User: The target is bacterial thiamine diphosphokinase: MSNVDGIKKQYKFLKNALIVCNGNPPPKDLLYQLWEKTTYHVAADGGANILAKNKYMPDAVVGDFDSLTSKTRDKMPNSKFLHIPEQDTNDADKAVRHCLELGFKEIHLLSADGGRQDQFLSGLEILFKYSEYARLISWTQIERMEFINRNWKEKIKPGTILSILPIFGAAEGIVTKGLKYELNNQNLIPGKIPSGVSNLVVSNHVSVNIKKGKLLLLVQHEAL

The starting nanobody, numbered sequentially along its chain, is: EVQLLESGGGEVQPGGSLRLSCAASGFTFSDYAMSWYRQAPGKQREWVSVISSLGIIIYAESVKGRFTISRDNAKNTLYLQMSSLRAEDTAVYYCVRPFISAPSTNLEESLYWGQGTLVTVKP

This is the structural model for those sequences.
């Protein structure tokens, strides 16, 4: 059991944080719902331009500010601008670390995907490397993504498309319930069959238990 | 060898003020966010406030406007100025170093708690 999971059960922590990145603009209803669900709002550099266009003001803007317009900055008089000039990590990484430093245990990312595939893959690495410290959920226009380990369970509408993928390493001893294609103490290995792609939720509750390793969980969402 | 030592607790009348201090040692204080938590009798520990290494401050709704968190990096000390105290503020207050330090530090962080200092708001 990770320290994050055990500590989370014993304490009242900060609520959820939202980070808006500079990728594909999100559906307006999704942005609204995540904004209302979260109590701390962060823009990763050019993500501030997306927020300004939709008339939202974040609590903080994090990054080196290369993509930030003066018009956007003028629309954010109460936002804290946190210049982090480090060149080894991108602005989404910096924004996640900022939220983790503050003690958030659930962090939502919007617009971390875009036309560039290197940016998408970098976003997956961010979810993976910080998944031990908090629940990180990245939202695209059609799916939400997070890494899961050990014991995961969620109420999900039957008919939903769901994938579990061993992207950054093998996951061993997997047991699933609530899916059309169940795994019963089986392994998922990068590049091997079964792939874990495009499973189907057939029960109101889905569970995935993993003895060792992590899986990328992708769940189709309806436009909120 | 991380050590967090709270002080400044005591008894106070409703509407009164107290200032809590937490002396920190065994780590590079300026690299870490610092938090206050509290535990009222028979209740779970609850988060009160956090101050980041970069000075971003967040408060729990129940204390916003009444409590002020601050830090003095030269003295390795965290503070909580409490005002307009109410009976519901009666609790043991804990100084806490959260999971993750400032950017570029080791991601394998452990959570550290002080011993606590009792604040009692008298009826």
């Amino acid at each position: 059991m990770s320290n994050v999971d055990g500590i989370k059960k014993q304490y009242k922590f900060l609520k959820n944080a939202l980070i808006v990145c500079n990728g594909n603009p999100p559906p307006k209803d999704l942005l609204y719902q995540l904004w209302e669900k979260t109590t701390y709002h962060v823009a990763a550099d050019g993500g501030a331009n997306i927020l300004a266009k939709n008339k939202y003001m974040p609590d903080a803007v994090v990054g080196d500010f290369d993509s930030l317009t003066s018009k956007t900055r003028d629309k954010m008089p109460n936002s804290k601008f946190l210049h982090i000039p480090e060149q080894d990590t991108n602005d989404a990484d910096k924004a996640v670390r900022h939220c983790l430093e503050l003690g958030f245990k659930e962090i939502h990312l919007l617009s971390a995907d875009g036309g560039r595939q290197d940016q998408f893959l970098s976003g997956l690495e961010i979810l993976f490397k910080y998944s031990e410290y908090a629940r990180l959920i990245s939202w695209t226009q059609i799916e939400r993504m997070e890494f899961i380990n050990r014991n995961w369970k969620e109420k999900i509408k039957p008919g939903t498309i769901l994938s579990i993928l061993p992207i950054f390493g093998a996951a061993e001893g997997i047991v699933t319930k609530g899916l059309k294609y169940e795994l019963n103490n089986q392994n998922l290995i990068p590049g091997k069959i079964p792939s874990g792609v495009s499973n189907l939720v057939v029960s109101n509750h889905v569970s995935v238990n993993i003895k060792k390793g992590k899986l990328l969980l992708l769940v189709q969402h309806e436009a909120l | 060898e991380v050590q967090l030592l709270e002080s400044g607790g005591g008894e106070v009348q409703p509407g009164g003020s107290l200032r809590l201090s937490c002396a920190a040692s065994g780590f590079t204080f300026s690299d870490y966010a610092m938090s206050w938590y509290r535990q009222a009798p028979g209740k779970q520990r609850e988060w009160v406030s956090v101050i980041s290494s970069l000075g971003i401050i967040i408060y729990a709704e129940s204390v916003k406007g009444r409590f002020t968190i601050s830090r003095d990096n030269a003295k390795n000390t965290l503070y909580l100025q409490m005002s307009s105290l109410r009976a519901e503020d009666t609790a043991v207050y804990y100084c806490v170093r959260p999971f993750i330090s400032a950017p570029s530090t080791n991601l394998e962080e452990s959570l550290y708690w002080g011993q606590g200092t009792l604040v009692t708001v008298k009826p």

All structures and all verdicts on binding here are computed rather than measured.

Is the binder with S53->Y and I100->V something I'd regret ordering?

Model: Probably; predicted binding gets much worse. The binder's S53, in CDR2, hydrogen-bonds to target E101 through both backbone and side chain, while I100, in CDR3, rests against target L100 and Y133. This candidate has no reliable pose. Tyrosine may be too bulky, or valine too short, but their effects can't be separated. The start remains the working design.

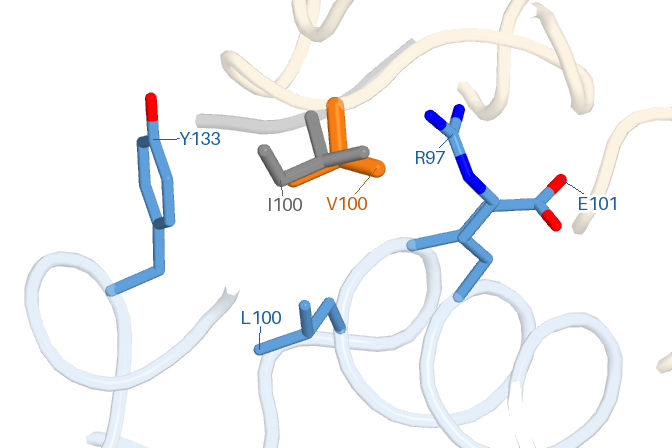
I100->V is shown near target R97, L100, E101 and Y133, with the old side chain gray, the new one orange and target residues blue. Only one of the repeated predictions is pictured each time, with dashes for its possible hydrogen bonds; the discussion ignores those that don't recur across predictions.

User: Is binding preserved, improved or reduced following I56->M, P98->R, I100->L and P103->V?

Model: Improved, in the prediction, so this becomes the working design. In CDR2, M56 keeps target Y40, K80 and H98 and trades L82 for D59. In CDR3, R98 hydrogen-bonds to the backbone of target E101, a residue proline only grazed. Binder L100 keeps target L100 but loses Y133, and V103 brushes target I84, E86 and R97.

The pose shifts too. Binder L54, F99 and A102 gain target I84, Y133 and R97 respectively, while framework R45 and W47 lose backbone bonds to target K12. No single substitution can take the credit.

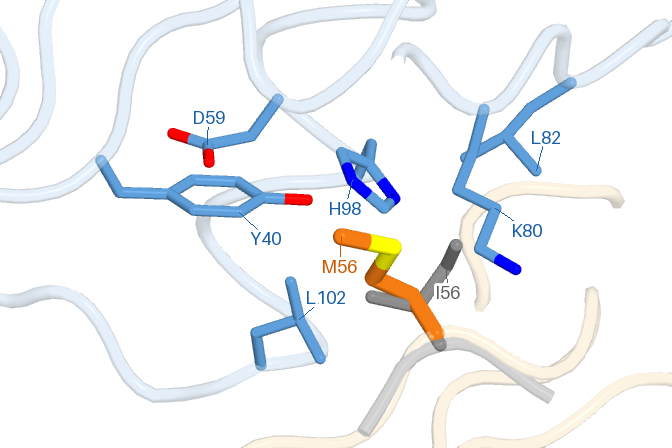
I56->M is shown among target Y40, D59, K80, L82 and H98.

User: Weaker or stronger: the binder with A33->E, S52->G, S53->G and E108->Q?

Model: Much weaker, as modelled, and it isn't kept. A33 in CDR1 and both CDR2 serines normally meet target E101, while E108 in CDR3 skims target Y133. No dependable pose emerges, but a glutamate beside E101 could repel it, and the glycines remove hydroxyls and may loosen the loop.

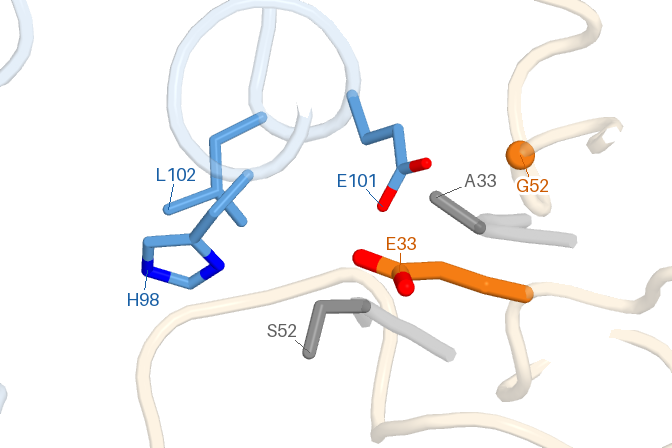
A33->E and S52->G are shown beside target H98, E101 and L102.

User: Predict the outcome of S104->K on complex formation.

Model: It is predicted to leave complex formation about the same. The backbone hydrogen bond from this CDR3 position to target R97 gives way to a glancing contact, suggesting that the bond is dispensable. The working design keeps S104.

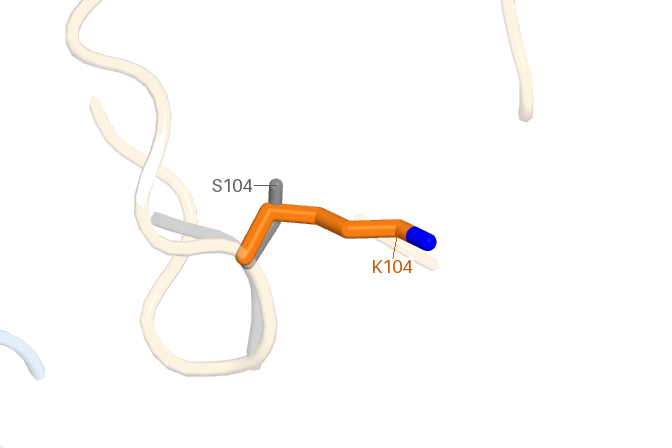
S104->K is shown with no target residue close enough to draw.

User: Do Y32->R, S52->P, R98->M and L107->I reduce affinity?

Model: Yes, predicted affinity falls sharply, so they are dropped. Binder Y32 and L107 make only light contact beforehand, whereas S52 sits against target E101 and L102, and R98 bonds to the E101 backbone. Proline might distort CDR2, and methionine can't donate arginine's hydrogen bond, though there is no trustworthy pose to check either idea.

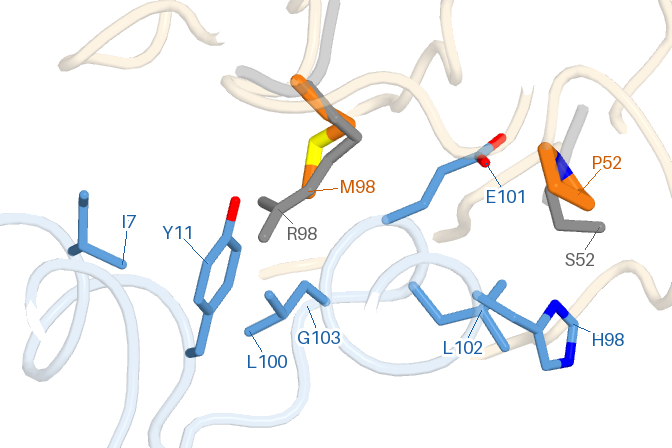
R98->M and S52->P are shown near target H98, L100, E101 and L102.

User: Would I regret ordering V50->E with S110->K?

Model: Probably; computed binding is far worse, with no convincing pose, and neither is retained. V50 in CDR2 lies against target L102, while S110 in CDR3 has no lasting contact. Burying a charge against leucine is the likelier problem.

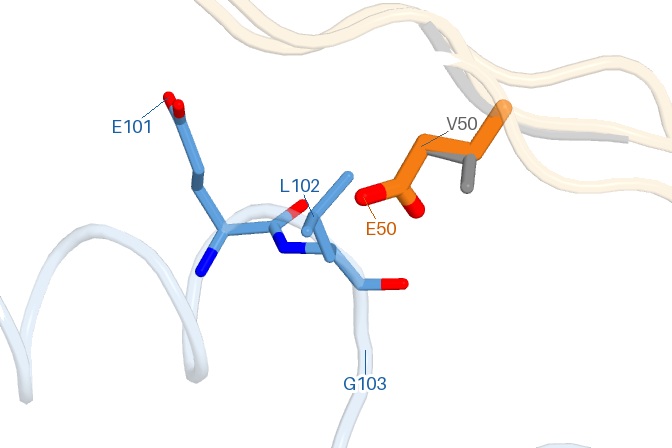
V50->E is laid onto the earlier pose beside target E101, L102 and G103.

User: Is binding preserved, improved or reduced following S52->N, R98->P, A102->S and L111->E?

Model: Greatly reduced, by prediction, so the working design stands. Its A102, in CDR3, nestles against target R97, H98 and E101, with backbone bonds to R97 and E101. Binder S52 and R98 also meet E101, while L111 has no stable partner. Disturbing several neighbours of that glutamate may be too much, but the candidate can't be placed with confidence.

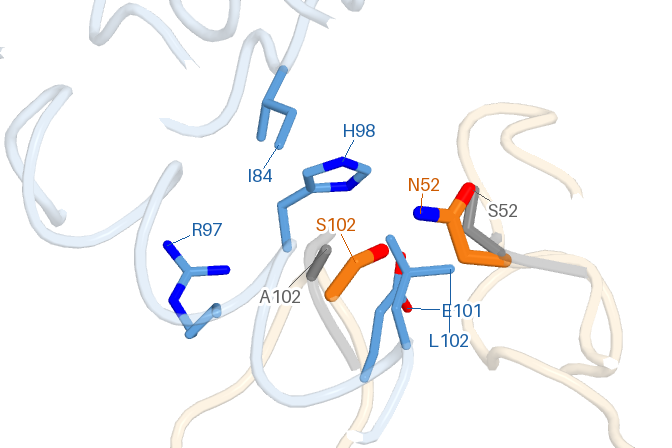
A102->S and S52->N are laid onto the earlier pose near target R97, H98, E101 and L102.

User: Weaker or stronger: M56->I with R98->G?

Model: Stronger, as modelled, and both enter the working design. In a shifted pose, I56 keeps target K80 and H98 and exchanges Y40 and D59 for L82 and L102, plausibly better company for a branched hydrocarbon. G98 makes no persistent contact, so arginine's bond to target E101 appears unnecessary. Either substitution could account for the gain.

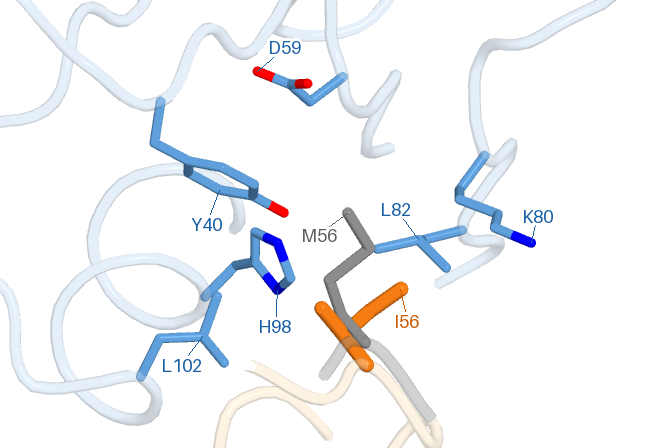
M56->I is shown among target Y40, D59, K80, L82, H98 and L102.

User: Predict how S52->N, L100->I, A102->S and L111->E affect complex formation.

Model: Complex formation is predicted to be strongly disfavoured, and the set is discarded. Binder N52 gains a hydrogen bond to target E101, and I100 keeps leucine's partners. However, S102 loses the backbone bonds to target R97 and E101, and E111 loses leucine's contact with target I7. As the pose shifts, binder S53 also loses its backbone bond to E101, and L54 leaves target I84. Those losses seem to outweigh the new bond.

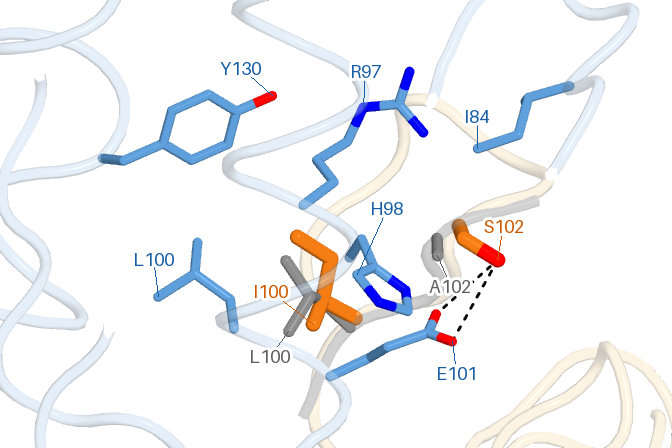
L100->I and A102->S are shown near target R97, H98, L100, E101 and Y130.

User: Do L54->V, F99->M, S101->N and L111->Y reduce affinity?

Model: Yes, computed affinity drops steeply, and none carries forward. In the working design, L54 in CDR2 covers target L82 and I84. In CDR3, F99 meets target Y133, the S101 backbone bonds to target R97, and L111 touches target I7. Shortening L54 or removing the F99 ring could weaken packing, but without a credible pose that remains a guess.

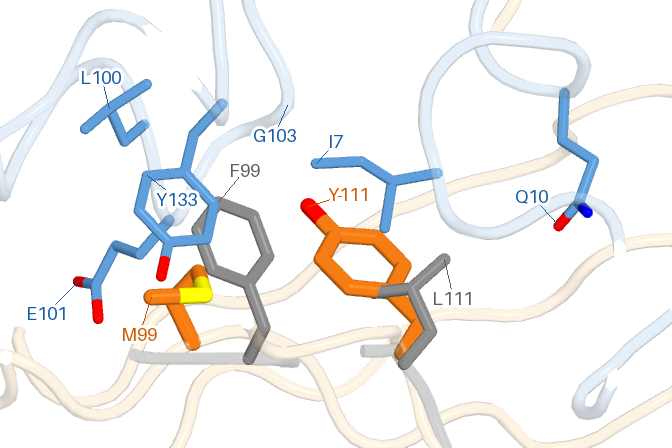
F99->M and L111->Y are laid onto the earlier pose near target I7, Q10, L100 and Y133.

User: Is S52->R something I'd regret ordering?

Model: Probably; predicted binding gets far worse, so S52 stays. Serine fits against target E101 and L102. Arginine hydrogen-bonds to the E101 backbone but loses L102, and the binder adopts a different pose. As a lone substitution, it suggests that this CDR2 site has little room for a long, charged side chain.

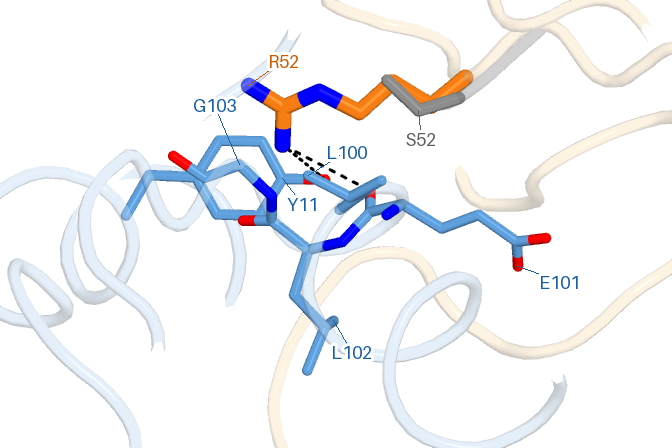
S52->R is shown near target L100, E101 and L102, with the old binder laid onto the new pose.

User: Is binding preserved, improved or reduced following V50->A, S53->M, I58->F and S101->H?

Model: Heavily reduced, according to the prediction, leaving the working design unchanged. In CDR2, V50 and I58 both press on target L102, with I58 also reaching L14 and F104. Binder S53 and S101 bond to target E101 and R97 respectively. Alanine could leave a gap, phenylalanine could crowd the patch, and methionine lacks serine's hydroxyl. The pose is too uncertain to say which matters.

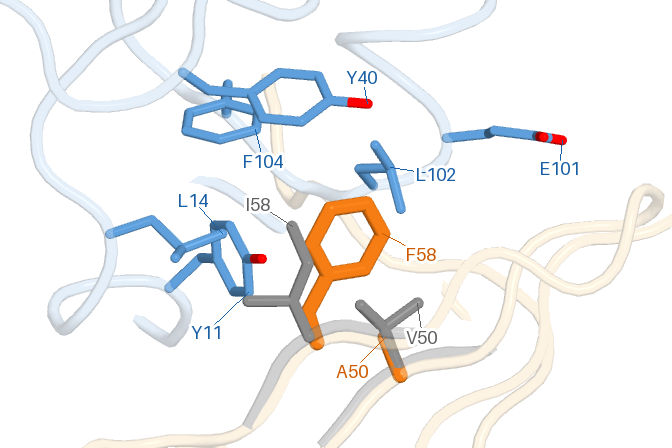
I58->F and V50->A are laid onto the earlier pose near target L14, Y40, L102 and F104.

User: Weaker or stronger: the binder with L100->I alone?

Model: Stronger, by prediction, and it joins the working design. This CDR3 residue keeps target R97, L100 and E101 and adds Y130. Branching closer to the backbone may suit that helical surface better. It also suggests that the other substitutions were the trouble when L100->I came in a group.

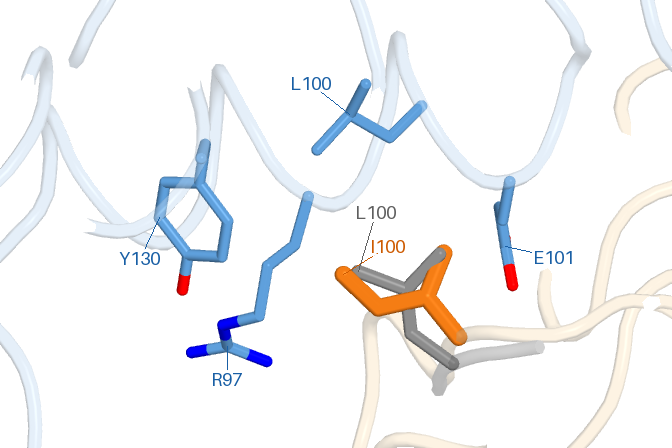
L100->I is shown against target R97, L100, E101 and Y130.

User: Predict the outcome of D31->V, F99->Y, A102->Y and L111->Q on complex formation.

Model: It is predicted to be strongly disfavoured, so the candidate is set aside. Contacts at binder positions 31 and 111 are unchanged, and Y99 adds a hydrogen bond to target K105. Y102 keeps its bond to target R97 and reaches I84, but gives up H98 and E101. The shifted pose brings gains at binder A33 and L107, yet S101 and S104 lose their backbone bonds to target R97. The large ring at 102 may push CDR3 out of place.

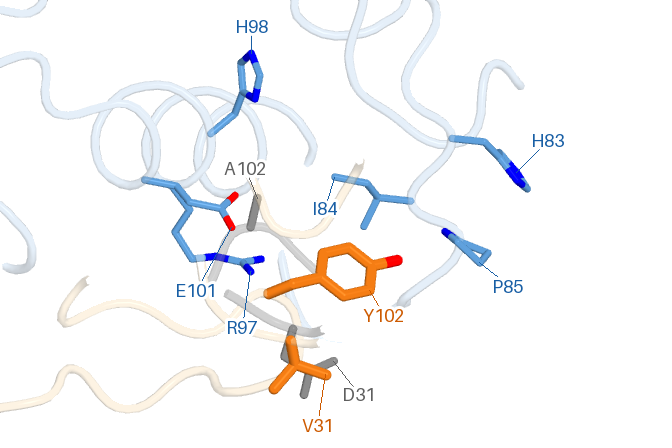
A102->Y and D31->V are shown near target I84, R97, H98 and E101.

User: Do A102->S, E109->N, S110->K and L111->D reduce affinity?

Model: Yes, modelled affinity decreases greatly, and they aren't adopted. Binder positions 109 to 111, in CDR3, have no consistent target contact before or after. S102 loses alanine's whole hold on target R97, H98 and E101. That points to a poorly tolerated hydroxyl, although the altered charges could act indirectly.

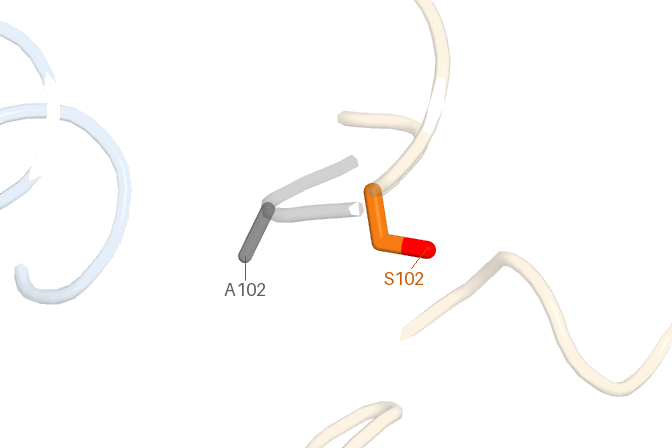
A102->S is shown with the old binder laid onto the new pose and no target residue close enough to draw.

User: Would I regret ordering A33->S, S52->N, I100->L and A102->S?

Model: Probably; expected binding is far worse, and the working design stays. The binder sits differently: S33 only skims target E101, N52 loses target L102, and binder L100 and S102 have no sustained contact. These modest changes all surround target E101, so together they may spoil a close fit.

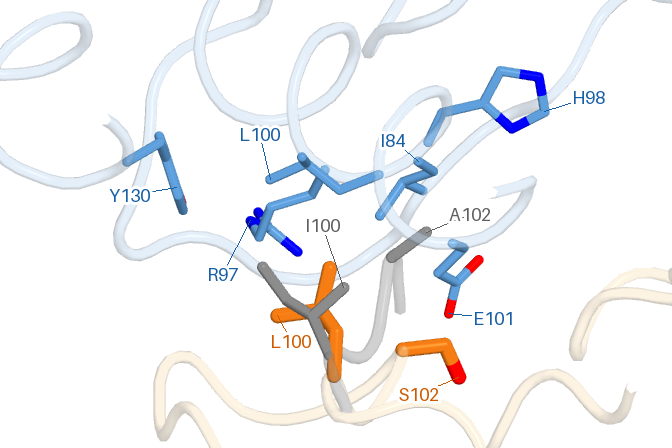
I100->L and A102->S are shown near target R97, H98, L100, E101 and Y130.

User: Which design ranks best overall, and what does this target want?

Model: The best is the working design that took L100->I: EVQLLESGGGEVQPGGSLRLSCAASGFTFSDYAMSWYRQAPGKQREWVSVISSLGIIIYAESVKGRFTISRDNAKNTLYLQMSSLRAEDTAVYYCVRGFISAVSTNLEESLYWGQGTLVTVKP

Its predicted binding is far better than the start's, with a confidently modelled interface. Positions 56 and 100 are back to isoleucine, so only P98->G and P103->V distinguish it. Neither is a main contact, so direct contacts don't explain the gain; they may change how CDR3 settles.

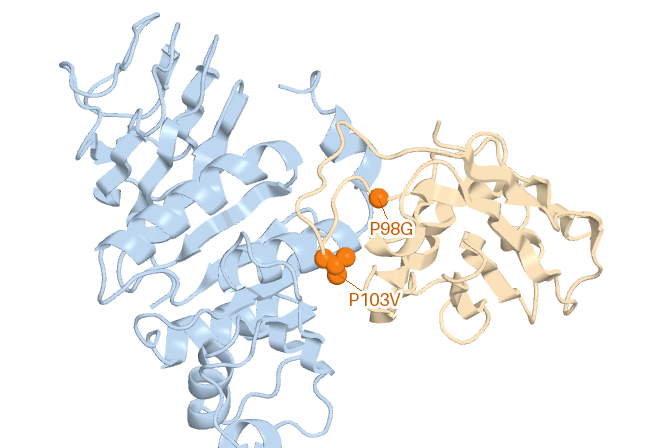
The final complex is shown with the target pale blue, the binder pale orange and side chains that differ from the start as orange spheres.

The predictions favour a binder that fits closely around the target helix bearing R97, H98, L100, E101 and L102. Small binder residues A33, S52, S53 and A102 surround target E101, with S53 supplying hydrogen bonds, while the backbone of binder S101 and A102 holds target R97.

Hydrophobic side chains flank that centre. Binder V50, I56 and I58 cover target L102, L54 meets target L82 and I84, and framework W47 rests on target F13 and L14. Binder F99 and L107 lie against target Y133, and position 100 does better with isoleucine than leucine. Position 104 tolerates lysine.

The predictions argue against arginine at binder position 52. Less certainly, since these changes come only in groups, they also argue against enlarging A33, S53 or A102, otherwise replacing S52, or putting a charge at V50.